Scientist: The target is a hemerythrin domain-containing protein from Hyphomicrobiales: MAVPPALPEAAAALADDPAALARHLVEHYHAPIRALFPELLALAERVETHHGDLPECPLGLSLVVGDLFNEVIEQFDRTEQVILPLVVAGQRAAAREPARALADAQAGVTARFAALGQLTGGFVPPAFACRTWRGLYEGLDRLSRDWNDQQRIGLALVSGIA

The starting minibinder is: MFDEVIALLFFLIYHVKFSKKDSGGDDSKYLERIFAFYYRNYKEQNGGNVTMTKEEFKQEMLDLFDEFYR

Predicted structure:
């Protein structure tokens, strides 16, 4: 089993308070990620509409972002409704099987962000890209990083901080 | 066996071929442009020095897609 990477600094400061860390996960990661997805979907649709004839345009990206959004919402709902209440109630043992099942689905989302990074050259828009295109890639890059951070925080909540 | 980019391409092939309705009439053109984008990415990952043409790449991906799903 791979050792999980270090938590983001603000989350690490809350490692000894599961209730505070769970609130941090929801307020600082889940809520902003939920809010960002519809914005990125709209940006992806506009880029395809206005630049779809260009060879640099990542066609199909709006379909991928939409699919990711549905999956991420489902996983966040499961985390908030099932896993976090058990962890906060001191019932980590009961949280482990639901968390294991969720981890498989989380790996799928992580793989999708990795593929998007590869397709976009690390979320680097072409030099001629308009503001909408640049905003899309900047938003996807931030989303991918926040996804990885939230995954680490969720794992720490279930496993306990060593 | 397959990397994450090929998995995305399969998702797009499936979605375009089997979504609720391909009513735009341009689904084949849209899919052709998707193949062109993924072929460009394939070339870049290989330093631009590939012997496979876009049409060969497309046919290979479609063959693998059919094998994967049936």
């Amino acid at each position: 089993m791979a050792v999980p990477p270090a938590l983001p600094e603000a989350a690490a400061a809350l490692a000894d308070d599961p209730a505070a860390l769970a609130r941090h996960l929801v307020e600082h990661y889940h809520a902003p990620i939920r809010a960002l997805f519809p914005e990125l979907l709209a940006l992806a649709e506009r880029v395809e509409t206005h630049h779809g004839d260009l060879p640099e345009c990542p066609l199909g990206l709006s379909l991928v972002v939409g699919d990711l959004f549905n999956e991420v919402i489902e996983q966040f709902d499961r985390t908030e409704q099932v896993i976090l209440p058990l962890v906060v109630a001191g019932q980590r043992a009961a949280a482990r099987e639901p968390a294991r099942a969720l981890a498989d689905a989380q790996a799928g989302v992580t793989a999708r962000f990795a593929a998007l990074g590869q397709l976009t050259g690390g979320f680097v828009p072409p030099a001629f890209a308009c503001r909408t295109w640049r905003g899309l890639y900047e938003g996807l890059d931030r989303l991918s990083r926040d996804w990885n951070d939230q995954q680490r925080i969720g794992l720490a909540l279930v496993s306990g901080i060593a | 066996m397959f990397d994450e980019v090929i998995a995305l391409l399969f998702f797009l092939i499936y979605h375009v071929k089997f979504s609720k309705k391909d009513s735009g009439g341009d689904d084949s053109k849209y899919l052709e442009r998707i193949f062109a984008f993924y072929y460009r990415n394939y070339k870049e990952q290989n330093g631009g020095n590939v012997t496979m043409t876009k049409e060969e790449f497309k046919q290979e991906m479609l063959d693998l897609f059919d094998e994967f799903y049936r």

Where do they meet?

Colleague: The binder's first helix lies against the target's Leu63, Val64 and Ala115. Its second helix covers the target loop around Leu59 and reaches target Gln118 and Leu119. All structures and binding changes here are computed predictions, not measurements.

Scientist: What happens with lysine in place of the binder's His15 and serine in place of Phe35?

Colleague: The predicted effect is negative. His15 rests on target Leu63, which lysine only grazes. Position 35 has no stable target contact either way, but serine might weaken the binder's fold.

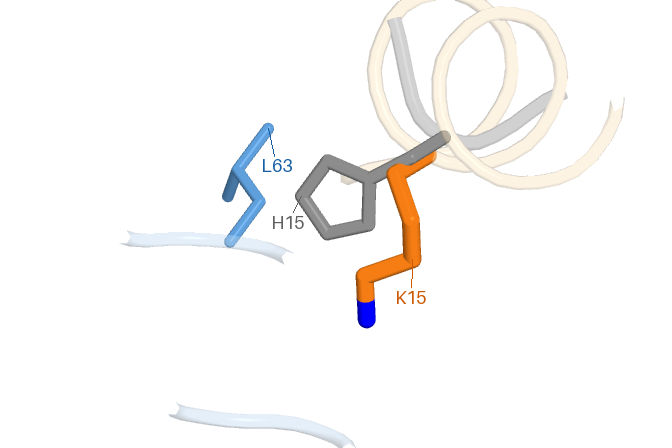
Lysine in place of His15 near target Leu63, with old side chains gray, new ones orange and target residues blue. These views use one predicted model apiece and draw its polar contacts as dashes; the text goes by what most predictions agree on, which may be fewer bonds.

Scientist: And alanine in place of Leu8, with phenylalanine in place of Tyr38?

Colleague: Strongly negative, with no reliable placement predicted. Leu8 touches target Val64, Arg112 and Leu116, and Tyr38 meets target Leu119. Lost bulk or the missing hydroxyl could be responsible.

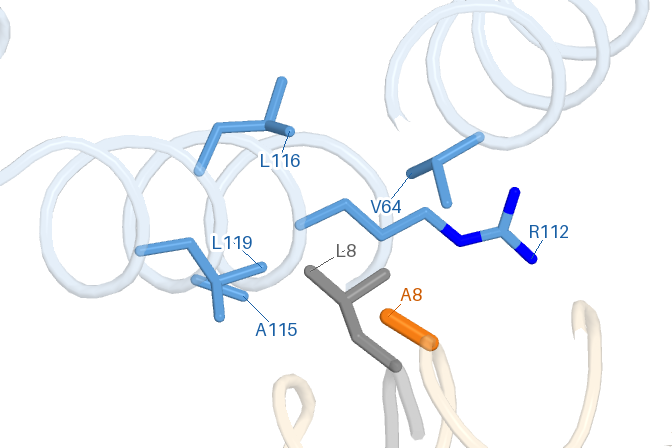
Alanine in place of Leu8, near target Val64, Arg112 and Leu116.

Scientist: What about methionine in place of Glu4 and tryptophan in place of both Phe11 and Arg33?

Colleague: The predicted effect is sharply negative, and the complex is uncertain. Arg33's salt bridge to target Asp53 becomes impossible, and tryptophan may crowd Phe11's spot on target Leu63, Val64 and Asp67.

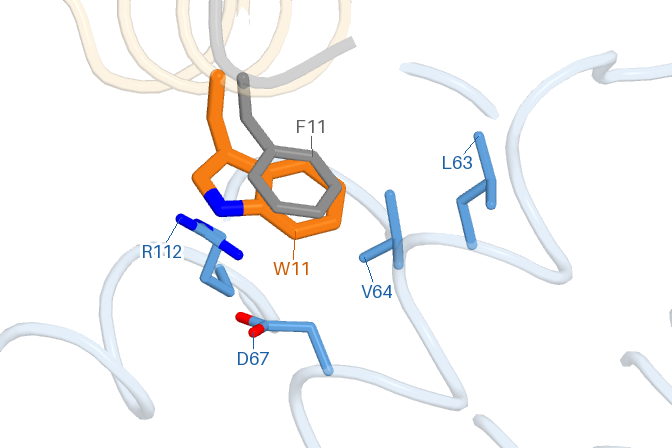
Tryptophan in place of Phe11, near target Leu63, Val64 and Asp67.

Scientist: Histidine in place of Leu8, proline in place of Arg33 and valine in place of Ile34?

Colleague: A large negative effect is predicted. Histidine touches more of the target and valine keeps target Leu59, but the salt bridge disappears, as do binder Tyr30's hydrogen bonds to target Glu48 and Gly60. Proline plausibly distorts the second helix.

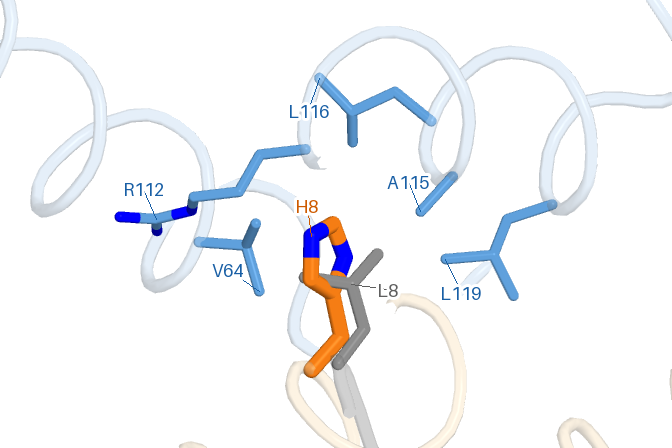
Histidine in place of Leu8, near target Val64, Ala115 and Leu119.

Scientist: How about tyrosine in place of Leu8 and isoleucine in place of Phe37?

Colleague: The prediction is strongly negative, without a trustworthy arrangement. Tyrosine may be too large beside target Val64, while isoleucine may not replace Phe37's broad ring against target Cys57, Pro58 and Leu119.

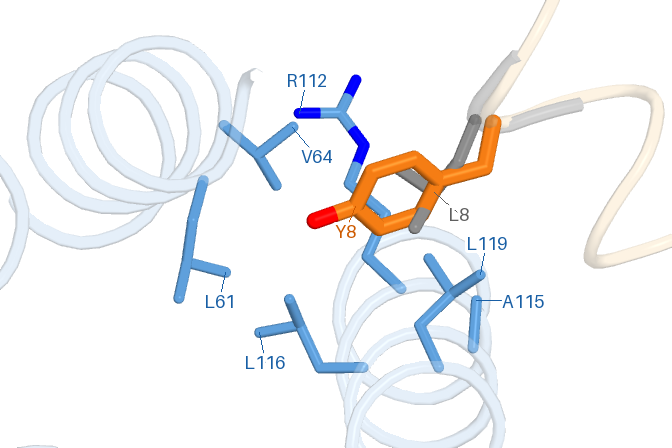
Tyrosine in place of Leu8, near target Val64, Arg112 and Leu116.

Scientist: Tyrosine in place of Leu12, with glutamine in place of Ile34?

Colleague: The predicted effect is very negative, and the binder's position is unresolved. Leu12 sits against target Gly60, Leu63 and Val64, where a ring may not fit. Polar glutamine probably suits target Leu59 less than Ile34 does.

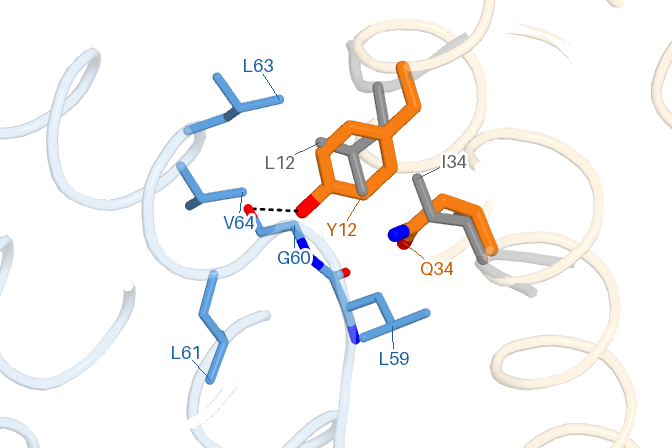
Tyrosine in place of Leu12 and glutamine in place of Ile34, near target Leu59, Gly60 and Leu63.

Scientist: What of alanine in place of Leu8, isoleucine in place of Leu12 and valine in place of Asn41?

Colleague: The predicted effect is positive, and all three enter the running best. Alanine keeps only target Val64, isoleucine retains Leu12's partners, and valine gives up a hydrogen bond to target Gln118's backbone. Those contacts don't explain the gain. The same alanine fares badly alongside phenylalanine at 38, so its accompanying substitutions matter.

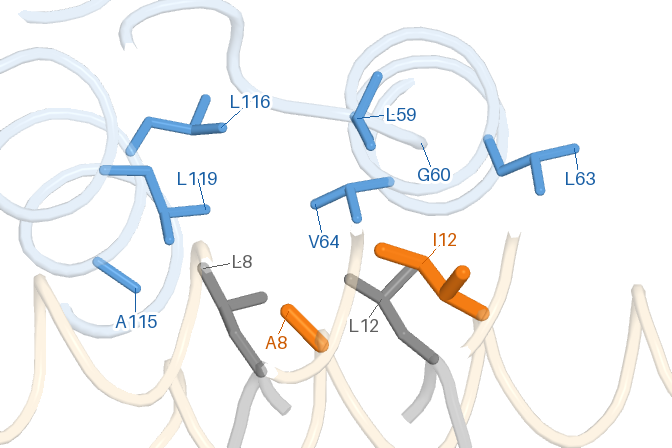
Isoleucine in place of Leu12 and alanine in place of Leu8, near target Gly60, Leu63 and Val64.

Scientist: From there, lysine in place of Phe11, tyrosine in place of Arg33 and lysine in place of Arg40?

Colleague: The predicted effect is heavily negative, leaving no dependable complex. In the running best, Arg33 and Arg40 hydrogen-bond to the target backbone at Gly52 and Pro55, respectively. Their replacements may miss those bonds, and lysine probably covers target Leu63 less well than Phe11.

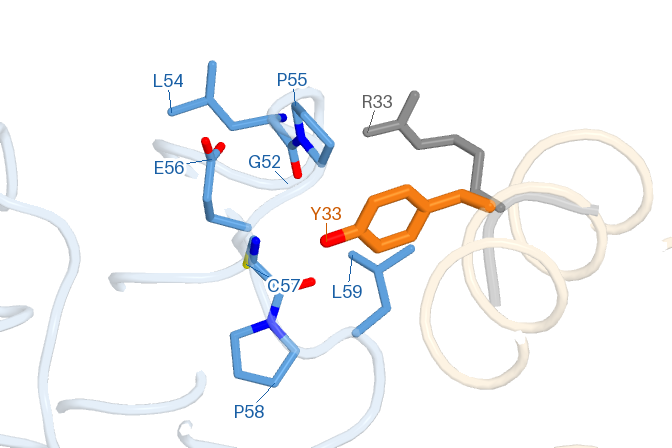
Tyrosine in place of Arg33, overlaid on the earlier design's pose near target Gly52 and Leu59.

Scientist: Methionine in place of Ile12, leucine in place of Val41 and threonine in place of Gln45?

Colleague: Strongly negative in the prediction, with the docking unclear. Methionine may fit poorly in Ile12's space by target Gly60, and threonine may be too short for Gln45's hydrogen bond to target Gln118. Val41 has little contact to lose.

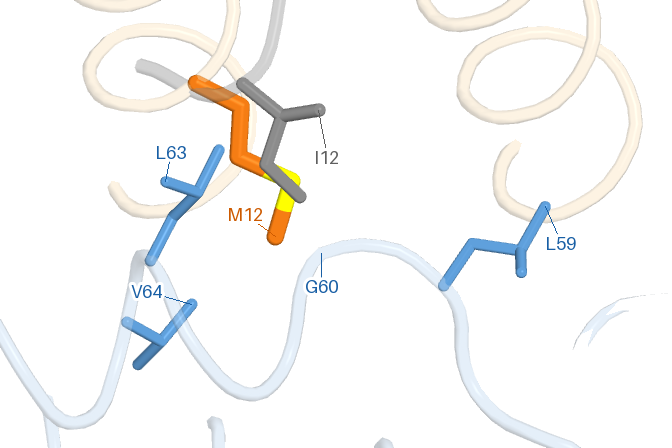
Methionine in place of Ile12, near target Gly60, Leu63 and Val64.

Scientist: And methionine in place of Phe2, with valine in place of Ile34?

Colleague: This pair has a positive predicted effect and joins the running best. Position 2 makes no lasting target contact either way, and the smaller valine meets target Leu59 just as isoleucine does. The contacts leave the improvement unexplained.

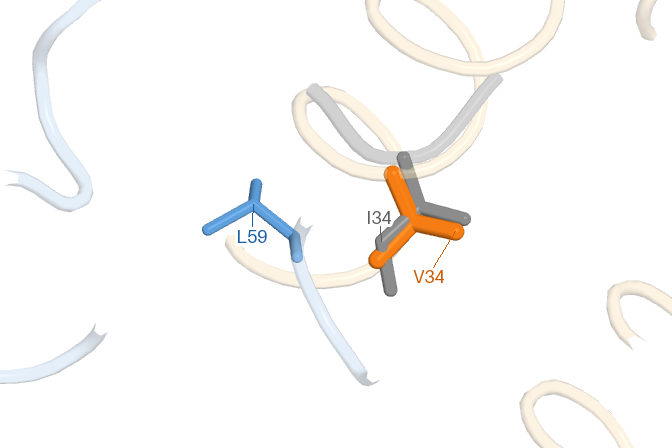
Valine in place of Ile34, beside target Leu59.

Scientist: Proline in place of Glu4 and glutamate in place of Asp26?

Colleague: The predicted effect is neutral, so neither is kept. Position 4 retains target Ala111 and trades target Arg112 for Ala115, while loop position 26 stays off the interface. Proline is often tolerated near a helix's start.

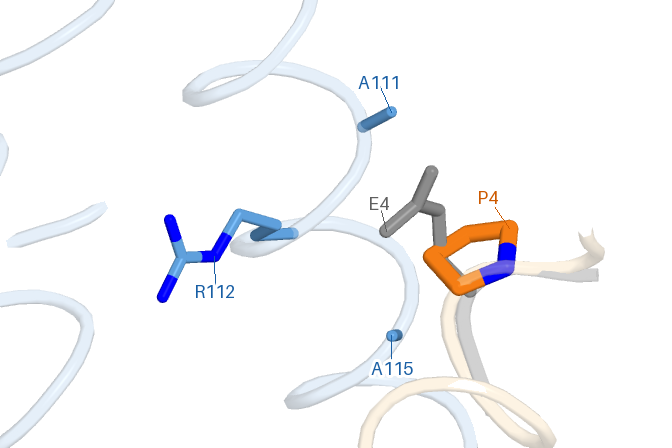
Proline in place of Glu4, near target Ala111, Arg112 and Ala115.

Scientist: What about tyrosine in place of Phe11 and isoleucine in place of Gln45?

Colleague: Essentially no change is predicted, and the running best stands. Tyrosine preserves the ring's contacts with target Leu63 and Asp67. Isoleucine touches target Gln118 without the hydrogen bond, a loss perhaps offset by new packing there from binder Val41.

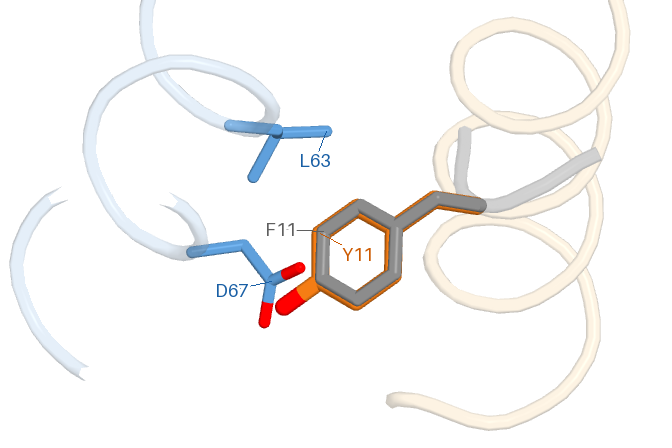
Tyrosine in place of Phe11, beside target Leu63 and Asp67.

Scientist: Isoleucine in place of Met1, alanine in place of Val5 and leucine in place of Phe11?

Colleague: Together their predicted effect is negative. Isoleucine settles against target Gln118 and leucine adds target Val64, but binder Ile12 loses that same valine. Alanine only brushes Val5's target partners, Ala115 and Gln118, so the losses may outweigh the gains.

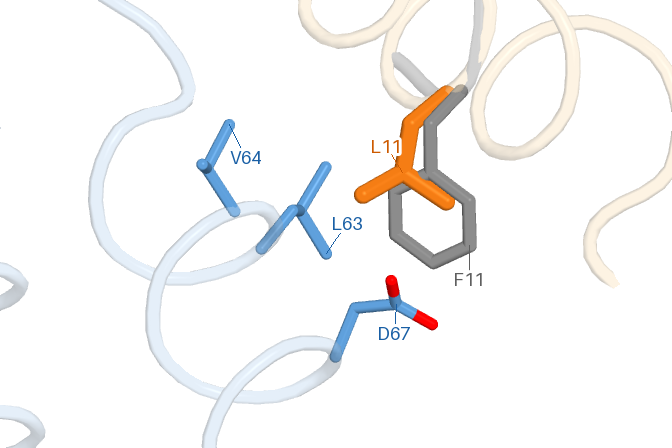
Leucine in place of Phe11, near target Leu63, Val64 and Asp67.

Scientist: Phenylalanine in place of Met1, with serine in place of Arg33?

Colleague: A negative effect is predicted. Position 1 loses only glancing contacts. The likelier cost is that short serine lacks arginine's bond to target Gly52 and scarcely reaches target Leu59.

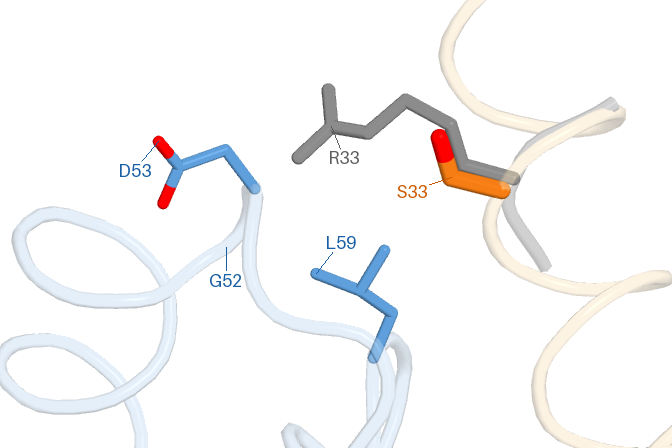
Serine in place of Arg33, near target Gly52, Asp53 and Leu59.

Scientist: How about lysine in place of His15 and leucine in place of Tyr30?

Colleague: The prediction comes out negative. Lysine again loosens the contact with target Leu63. Leucine has no hydroxyl to maintain Tyr30's hydrogen bonds to the target's Glu48 and Gly60 backbone, and only skims target Leu59.

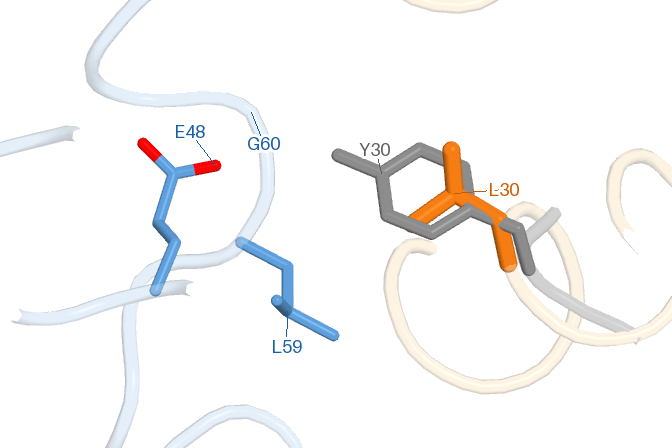
Leucine in place of Tyr30, near target Glu48, Leu59 and Gly60.

Scientist: And leucine in place of Tyr30, with aspartate in place of Arg40?

Colleague: Here the predicted effect is strongly negative, with no convincing binding mode. Tyr30's hydroxyl is again missing. Arg40 only brushes target Pro55 by now, but aspartate might be repelled by that acidic target loop.

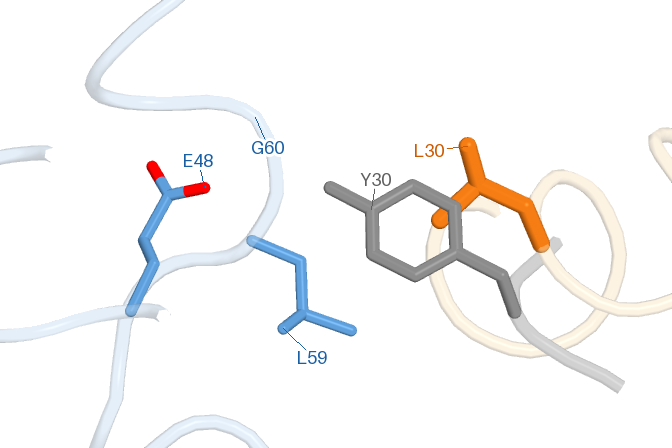
Leucine in place of Tyr30, shown with target Glu48, Leu59 and Gly60.

Scientist: Phenylalanine in place of His15, alanine in place of Arg33 and asparagine in place of Gln45?

Colleague: That design has a large negative predicted effect. Phenylalanine keeps target Leu63, but alanine and asparagine lose the hydrogen bonds to target Gly52 and Gln118, possibly loosening the second helix at two points.

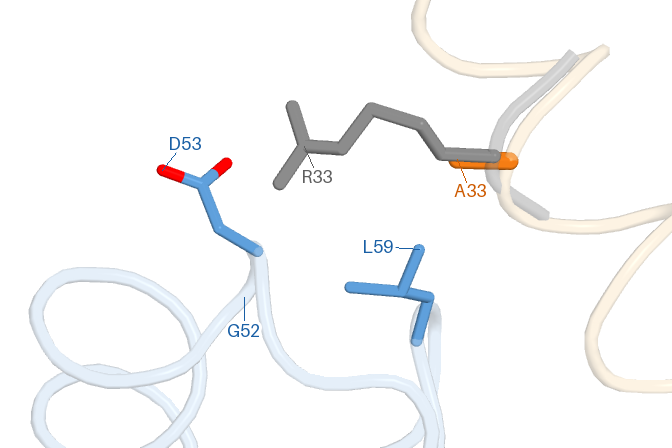
Alanine in place of Arg33, near target Gly52, Asp53 and Leu59.

Scientist: Serine in place of Val5, tryptophan in place of Phe11 and methionine in place of Arg33?

Colleague: The predicted effect is steeply negative, and the new contacts are uncertain. Serine offers target Ala115 less nonpolar surface, tryptophan may crowd target Leu63, and methionine cannot supply arginine's hydrogen bond.

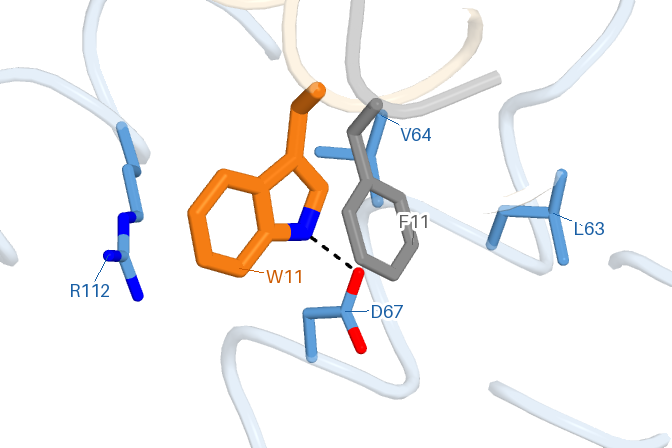
Tryptophan in place of Phe11, near target Leu63, Val64 and Asp67.

Scientist: What about tyrosine in place of Glu4 and threonine in place of Ile12?

Colleague: A strongly negative effect is predicted. Tyrosine keeps Glu4's contacts with target Ala111 and Arg112. Smaller, polar threonine hardly reaches Ile12's target partners, Gly60 and Val64, making it the likelier cause.

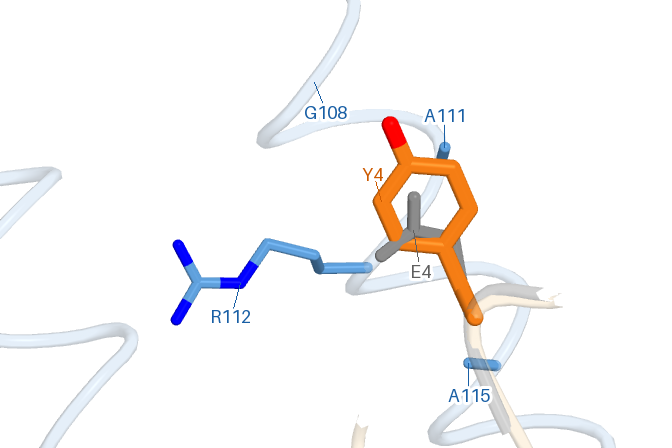
Tyrosine in place of Glu4, near target Ala111 and Arg112.

Scientist: Which design is best overall?

Colleague: The one carrying Met2, Ala8, Ile12, Val34 and Val41. Its predicted binding is far better than the start's, with a confidently modelled interface: MMDEVIAALFFIIYHVKFSKKDSGGDDSKYLERVFAFYYRVYKEQNGGNVTMTKEEFKQEMLDLFDEFYR

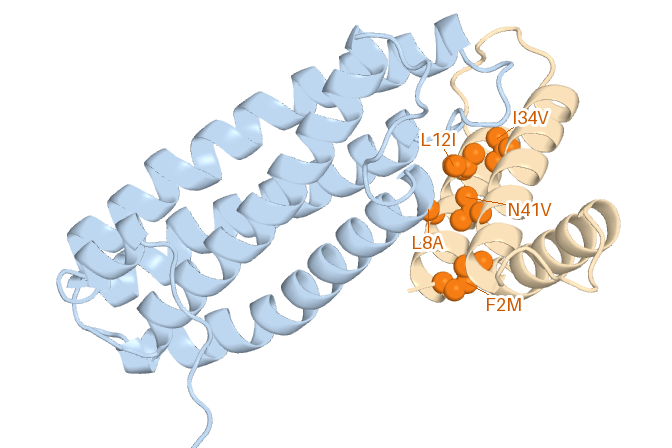
The final complex, with the target pale blue, the binder pale orange and side chains changed from the start as orange spheres.

Scientist: So what does this target want from a binder?

Colleague: Substitutions come in groups, so individual preferences are inferences. On the binder's first helix, the predictions favor compact nonpolar residues: Val5 against target Ala115, and Ala8 with Ile12 against target Val64. Phenylalanine or tyrosine at 11 joins His15 over target Leu63.

On the second helix, they favor Tyr30 and Arg33 for hydrogen bonds to target Glu48 and the loop backbone, Val34 against target Leu59, and Phe37, Tyr38 and Val41 around target Leu119. Binder Gln45's hydrogen bond appears replaceable by packing.

They disfavor designs with rings at binder positions 8 or 12, threonine or methionine at 12, tryptophan at 11, lysine at 15, or any tested replacement for Tyr30 or Arg33.